# An antibody interface with Sulfitobacter succinate dehydrogenase

The target was succinate dehydrogenase from Sulfitobacter: MIRACLFTAIVALSACAEVQTAADKTGRKAATSAVTEVIAINFPQVPKPLIETFTGCIIDNAAAVEVRELAKASIVGVDDDTVAVVRNVMSRPATQTCLRDRALTSL

The starting antibody Fv, with heavy (HC) and light (LC) chains each numbered sequentially, was: VH: QITLKESGPTLVKPTQTLTLTCTFSGFSLSTPGVSVSWIRQPPGKALEWLASINYNDVKSNNPSLKSRLTVTKDTSKNQVVLTMTNMDPVDTATYYCAREHYDSDDDEQSAVWGQGTLVTVSS VL: DIQMTQSPSSLSTSVGDRVTITCRASQGIFLFLAWYQQKPGKAPKLLIYAASRLASGVASRFSGSGSGTDFTFTISSLQPEDVATYFCQQQFSNQYTFGQGTKLEIK

A model of the two together, with the target as the first chain:
Amino acid sequence: MIRACLFTAIVALSACAEVQTAADKTGRKAATSAVTEVIAINFPQVPKPLIETFTGCIIDNAAAVEVRELAKASIVGVDDDTVAVVRNVMSRPATQTCLRDRALTSL
Amino acid sequence: QITLKESGPTLVKPTQTLTLTCTFSGFSLSTPGVSVSWIRQPPGKALEWLASINYNDVKSNNPSLKSRLTVTKDTSKNQVVLTMTNMDPVDTATYYCAREHYDSDDDEQSAVWGQGTLVTVSS
Amino acid sequence: DIQMTQSPSSLSTSVGDRVTITCRASQGIFLFLAWYQQKPGKAPKLLIYAASRLASGVASRFSGSGSGTDFTFTISSLQPEDVATYFCQQQFSNQYTFGQGTKLEIK
Repeated sequence: MIRACLFTAIVALSACAEVQTAADKTGRKAATSAVTEVIAINFPQVPKPLIETFTGCIIDNAAAVEVRELAKASIVGVDDDTVAVVRNVMSRPATQTCLRDRALTSL
Repeated sequence: QITLKESGPTLVKPTQTLTLTCTFSGFSLSTPGVSVSWIRQPPGKALEWLASINYNDVKSNNPSLKSRLTVTKDTSKNQVVLTMTNMDPVDTATYYCAREHYDSDDDEQSAVWGQGTLVTVSS
Repeated sequence: DIQMTQSPSSLSTSVGDRVTITCRASQGIFLFLAWYQQKPGKAPKLLIYAASRLASGVASRFSGSGSGTDFTFTISSLQPEDVATYFCQQQFSNQYTFGQGTKLEIK
């Protein structure tokens, strides 16, 4: 990714940003799929209408490395390590605030 | 009326394997949002959740006991079975099974517990 | 692993008094907390789930509040039949950890 962007320095600043944004969007979409699956199976206490809200709060507060790990899981399959990543992100104060603001308002 | 009853040995020797059966009535483990859990309570101590199995056959084990626990279900017999290996005197406890139901459409949760069975582990 | 710490460990008070029991999680669990009542020689009974929702058939004098890591259970006016041990339980992780319990007695 980064090495491809270095070949066209002047155009590369805009092209690298656009390529990075497209890769981030693709990774975010794949991670969303994995997180949705984790929530649906491992958090039955989450009402169906709120699964999207929980997933969004989790993805929005995940580190880049965690988003990549979740995106990989959407391809190779969700396992116990995937569930552990989701729980770790969900426990963060920022994620808890996001859930309180978005999920409680929707209730 | 939902009822659950735990059955199995009340005395087990150290190193033996414990097998407990939860026999229930008044609900089906095929019903969406339903699970059956095993919980234990050592005399005078806190409750400890052990394992569960739900209507989709999704299993969960307490990570601190993971390698010792197996949970299975027989929906046609209304039974859930807990197997716990390598018993030790510290495992002496009352063992409960419980039916938990989460209705995700109505955001309601309920729980009904069996009466429990005391299992003593001693030589 | 998520630890649940209840306070106090025991409480002796009078009929008609307001009772407050607290439960603290070692990490954020959102609203995934339940309160159970256990009378001697009996199985626990679910009183409150999702931190604040009253289980069916439970008297309205019982209530719960909190989110994240700090939770409170309240009996608005203690009745003689409320003598029991009370437990919180996190329903966030597959450990489903219970607090150590609070023994409630009447003076």

All structures and binding changes came from a model's predictions, not from measurements.

## The light-chain loops and the target's helices

The first candidate, LC F30E, replaced a ring that rested on target F54 and L99, at a position whose backbone hydrogen-bonded to target Q96. Predicted binding was far weaker, and no reliable pose emerged. A carboxylate probably could not settle into this nonpolar patch.

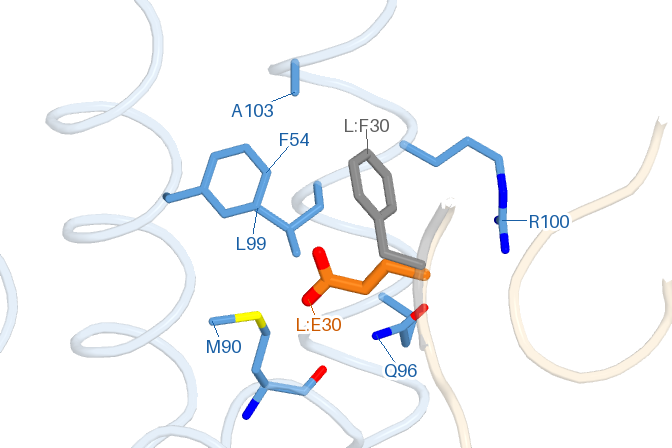
LC F30E near target F54, Q96 and L99, with the old side chain gray, the new one orange and target residues blue. The close-ups each come from a single predicted structure, whose polar contacts are dashed; some don't hold up in repeat predictions, and the text doesn't count them.

LC Y96E altered a tyrosine with no steady target contact. It ranked far worse than the start and could not be placed confidently. The contacts offered no explanation, though the tyrosine may have supported the antibody's own loops.

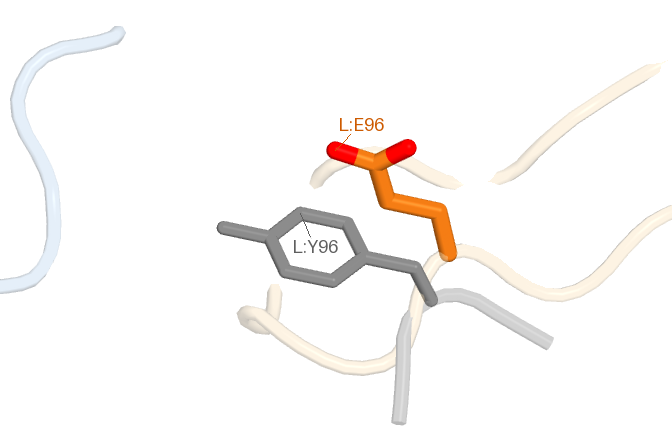
LC Y96E, with no target residue close enough to draw.

HC D107E + LC I29A + LC F30S changed residues that, respectively, lay against target P47, grazed Q96, and covered F54 and L99. Predicted affinity decreased sharply, leaving the pose uncertain. Losing the LC F30 ring again was a plausible cause, but the other substitutions could have contributed.

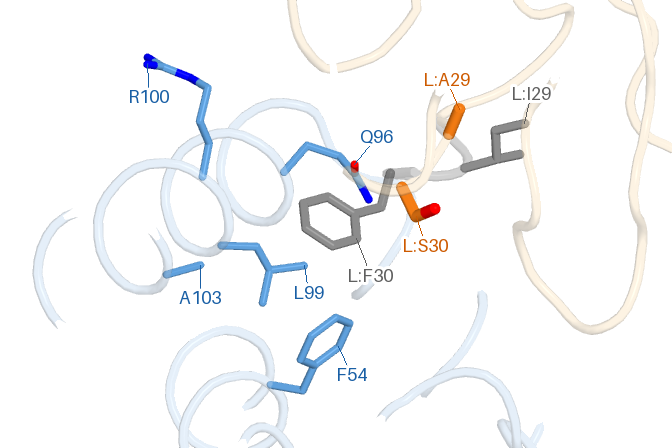
LC F30S + LC I29A near target F54, Q96 and L99.

LC S93I enlarged a residue that only brushed target R87. Predicted binding was essentially unchanged, so the start remained the running best. The isoleucine packed against R87, and LC F30 and LC F92 gained contacts, but hydrogen bonds to target S91 and R87 disappeared. Gains and losses apparently balanced.

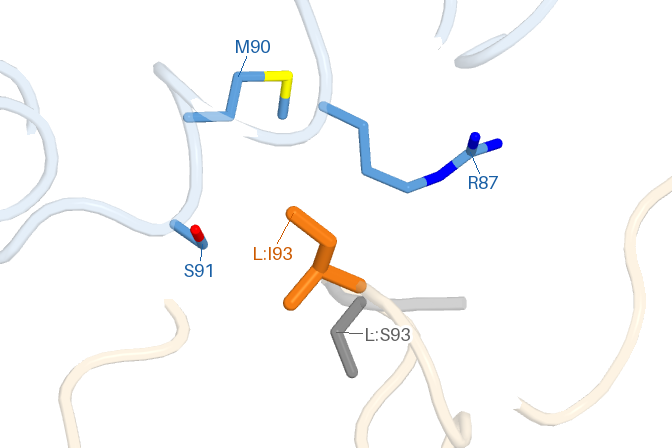
LC S93I beside target R87, M90 and S91.

## Around the target's F43–P47 loop

HC Y102S removed a ring lying on target P44 and Q45. The modelled interaction became much weaker, with no dependable pose. Aromatic rings stack well on proline, and serine was probably too small to substitute.

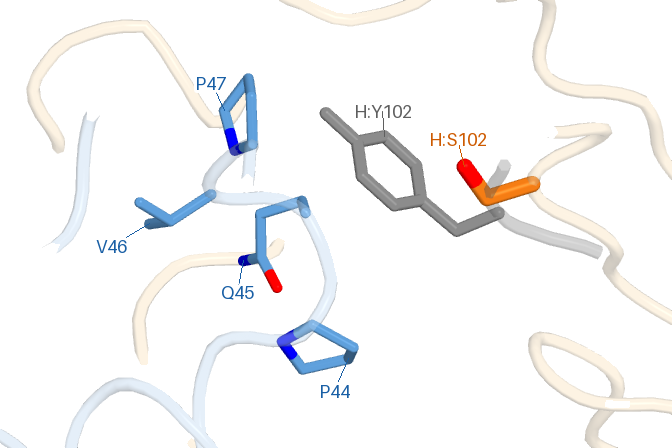
HC Y102S beside target P44 and Q45.

LC F32H changed the ring that touched target Q45, V46 and F54. This candidate ranked far below the start, and its placement was unresolved. The smaller, more polar histidine likely suited the valine and phenylalanine poorly.

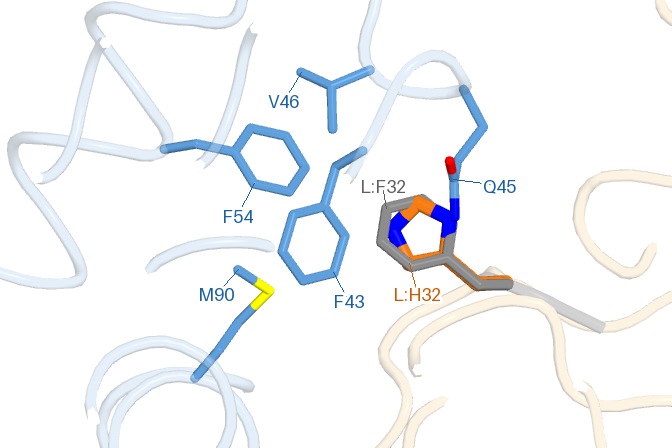
LC F32H among target Q45, V46 and F54.

Next came HC S35I + HC Y102F + HC S104Q + HC D105E. HC S35 had no steady contact, HC Y102 lay on target P44 and Q45, and the other two barely reached K48. Predicted binding was far stronger, and this became the running best.

HC F102 kept the ring contacts, suggesting that the hydroxyl was dispensable, and HC I35 grazed target P44. HC Q104 packed against target P44 and P47, hydrogen-bonded to the backbone of F43 and V46, and paired backbone to backbone with K48. HC E105 formed a salt bridge with K48. Longer polar side chains probably reached partners that the shorter ones had missed, although no substitution was tested alone.

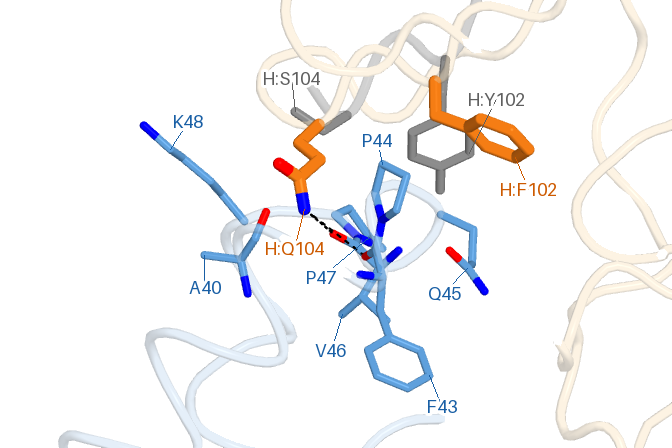
HC S104Q + HC Y102F along target F43 to K48.

On that background, HC Q104V + LC Q27F + LC F32V + LC N94W replaced the loop-binding glutamine, a faint contact with target S91, the ring on Q45, V46 and F54, and a contact with R87. Predicted affinity fell steeply, and no trustworthy pose remained. Valine could supply neither glutamine's side-chain hydrogen bonds nor phenylalanine's broad face, and either loss may have mattered.

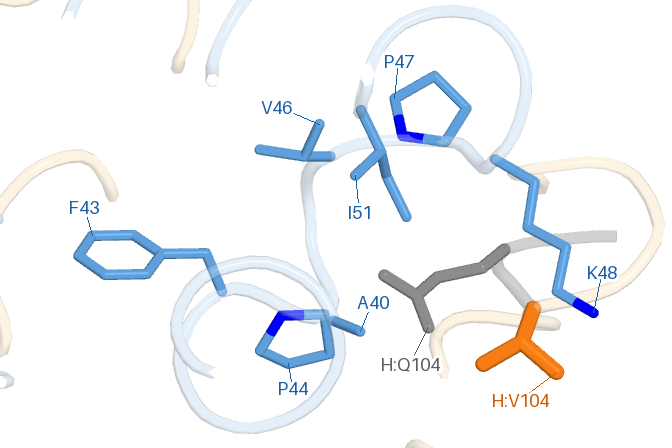
HC Q104V near target F43, P44, V46 and P47.

## The light chain near Q45, R87 and Q96

LC G28Q added a side chain where glycine had just touched target Q96. It ranked worse than the running best. The glutamine packed against Q96, but LC F30 lost its backbone hydrogen bond there and its packing on target F54 and A103. The added bulk may have displaced that ring.

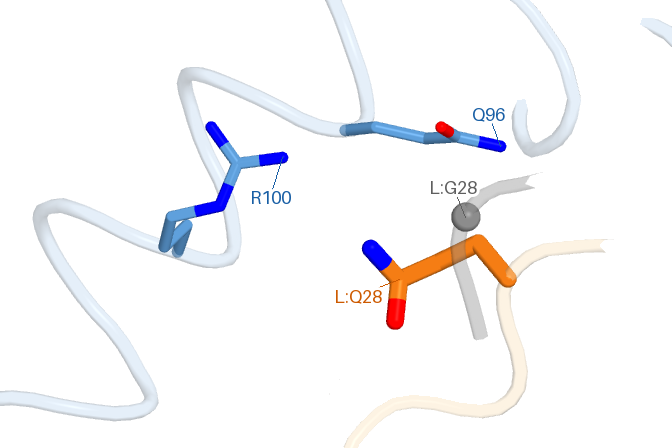
LC G28Q beside target Q96 and R100.

LC N94P replaced an asparagine resting against target R87. Predicted binding was greatly reduced. Proline kept that contact, so the contacts did not explain the drop; its rigid backbone may have strained the loop.

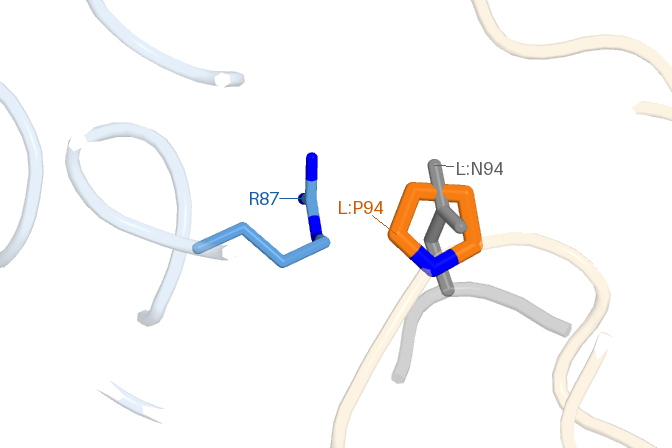
LC N94P beside target R87.

LC Q91E changed a residue whose backbone hydrogen-bonded to target Q45. The modelled interaction weakened greatly, although the bond persisted. The contacts left this unexplained, but burying a charge could have been costly.

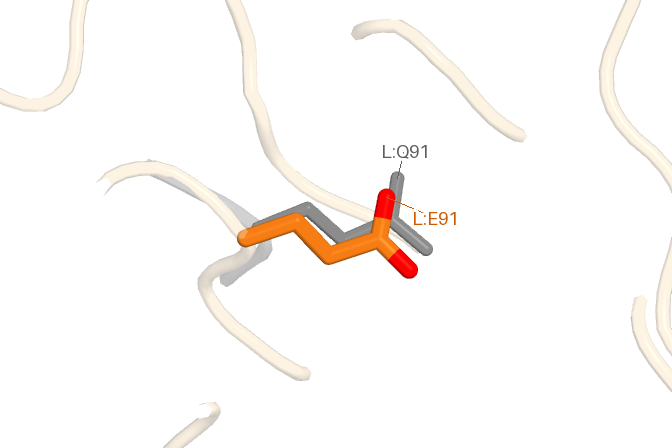
LC Q91E, with no target residue near enough to show.

LC F92Y added a hydroxyl to a ring touching target M90 and Q96. Predicted affinity increased, and the substitution was carried forward. The tyrosine packed on target M90 and L99 and hydrogen-bonded to the M90 backbone, while LC F30 gained target L50 but lost its bond to Q96. The hydroxyl probably added a polar anchor without sacrificing aromatic packing.

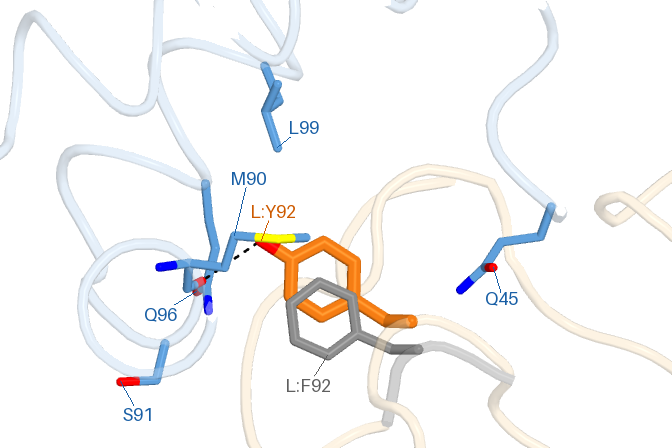
LC F92Y among target M90, Q96 and L99.

## The aromatic contacts and the heavy-chain rim

HC D107Q + LC F30R + LC F32N changed the contact with target P47 and two rings, one spanning L50, F54, L99, A103 and L104, the other Q45, V46 and F54. Predicted binding was far weaker, without a credible pose. As before, polar replacements seemed ill suited to this hydrophobic surface.

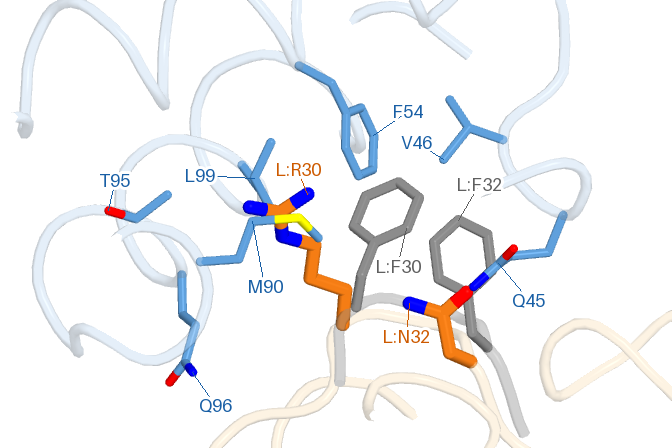
LC F30R + LC F32N near target V46, F54 and L99.

HC F102V + LC G28D + LC Q91Y + LC Y92R altered the ring on target P44 and Q45, residues bonded through their backbones to Q96 and Q45, and the tyrosine on M90 and L99. The candidate ranked far worse and had no settled placement. Removing two rings was a likely cause, though the four effects could not be separated.

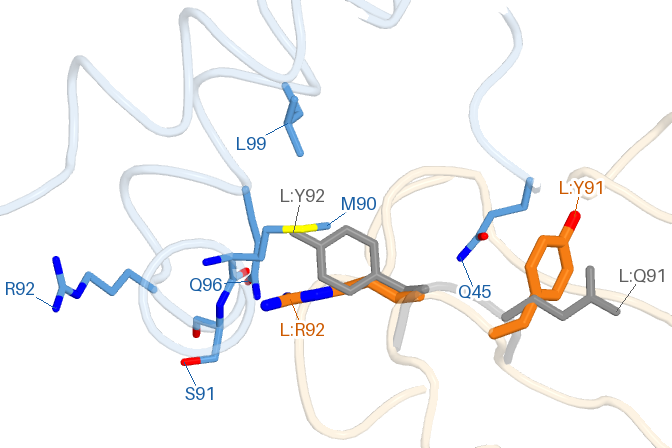
LC Y92R + LC Q91Y near target Q45, M90 and L99.

In HC V58I + HC D106E + HC D107I, the valine had touched target N42, the first aspartate nothing steadily, and the second P47. Predicted binding improved, making this the running best. HC I58 reached target D79 as well as N42, HC E106 still lacked a steady partner, and HC I107 lay on P47. HC N54 shifted its hydrogen bond from the target I41 backbone to N42. Longer reach at HC 58 or a nonpolar partner for the proline may have helped, but neither was isolated.

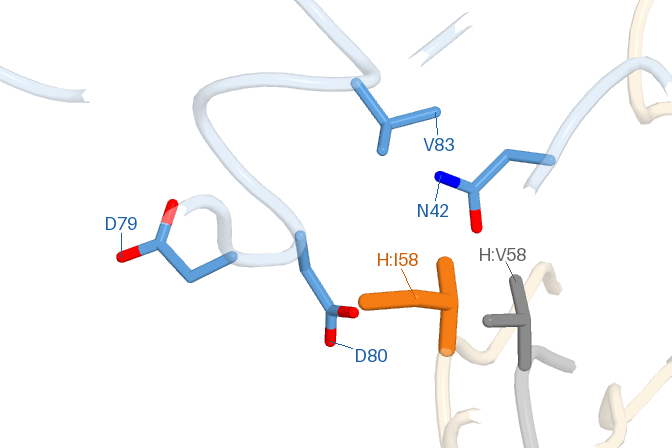
HC V58I beside target N42 and D79.

HC E105V + LC Y92R + LC N94H replaced the salt bridge to target K48, the tyrosine on M90 and L99, and an asparagine now grazing N42 and F43. The modelled interaction got far weaker, and the pose became unreliable. The missing salt bridge and ring were both plausible causes.

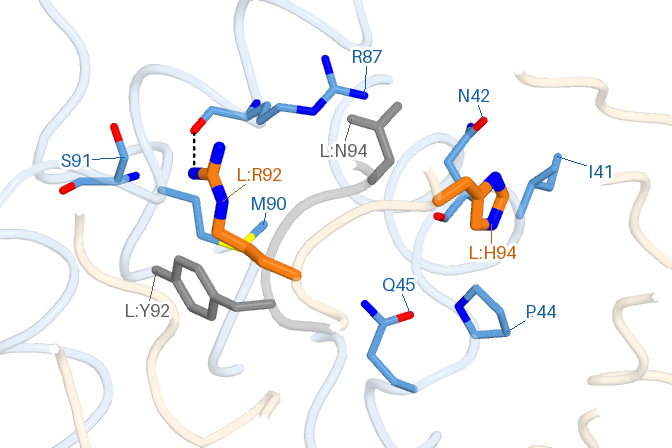
LC Y92R + LC N94H near target N42, R87 and M90.

HC N56D + HC D57G + LC Y92L + LC N94G changed residues that, respectively, packed on target I41, brushed D80, held M90 and L99, and skimmed N42 and F43. Predicted affinity decreased greatly. HC D56 stayed on I41, but neither glycine made steady contact. LC L92 packed on target M90 and S91 and made a backbone bond to Q45, but lacked tyrosine's bond to M90. HC Q104 also lost bonds to target A40 and K48. Lost anchors and looser loops may have shared responsibility.

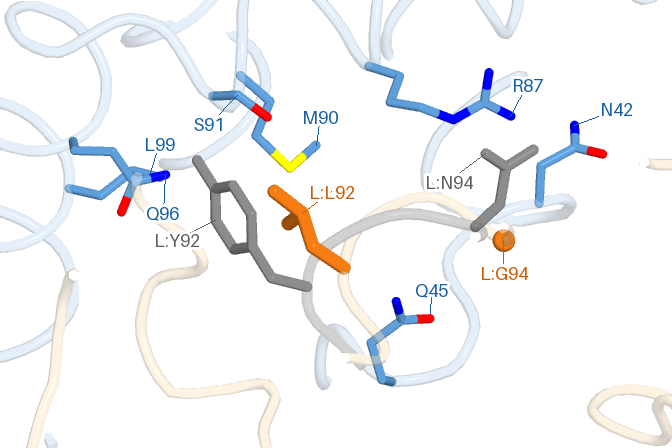
LC Y92L + LC N94G near target Q45, M90 and S91.

## The whole interface

The overall best design carried HC S35I + HC V58I + HC Y102F + HC S104Q + HC D105E + HC D106E + HC D107I + LC F92Y. It ranked far better than the start and had a confidently predicted interface.

Its sequence was: VH: QITLKESGPTLVKPTQTLTLTCTFSGFSLSTPGVIVSWIRQPPGKALEWLASINYNDIKSNNPSLKSRLTVTKDTSKNQVVLTMTNMDPVDTATYYCAREHFDQEEIEQSAVWGQGTLVTVSS VL: DIQMTQSPSSLSTSVGDRVTITCRASQGIFLFLAWYQQKPGKAPKLLIYAASRLASGVASRFSGSGSGTDFTFTISSLQPEDVATYFCQQQYSNQYTFGQGTKLEIK

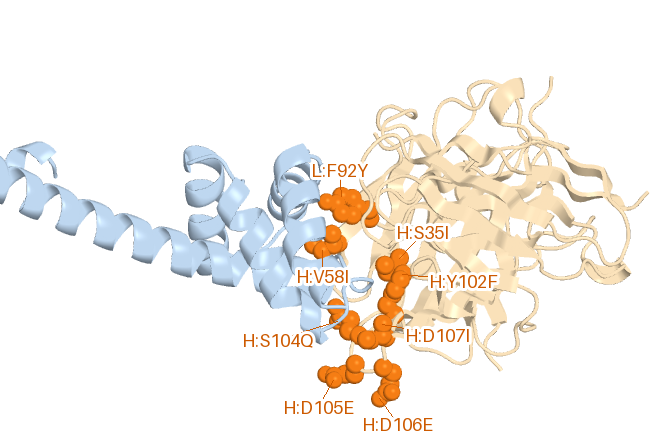
The final complex, with the target pale blue, the binder pale orange and side chains differing from the start as orange spheres.

The predictions favored aromatic packing bordered by well-placed polar groups. Phenylalanines at LC 30 and LC 32 covered the hydrophobic patch around target F54, a ring at HC 102 lay on P44 and Q45, and tyrosine at LC 92 both packed on M90 and bonded to its backbone. Favored as parts of combinations were glutamine at HC 104 for the target loop's backbone, glutamate at HC 105 for K48, and isoleucines at HC 58 and HC 107 for N42 and P47.

The predictions disfavored exchanging those rings for smaller or charged residues, as well as glutamine at LC 28, proline at LC 94, and glutamate at LC 91 or LC 96, even where the original side chain had little contact with the target.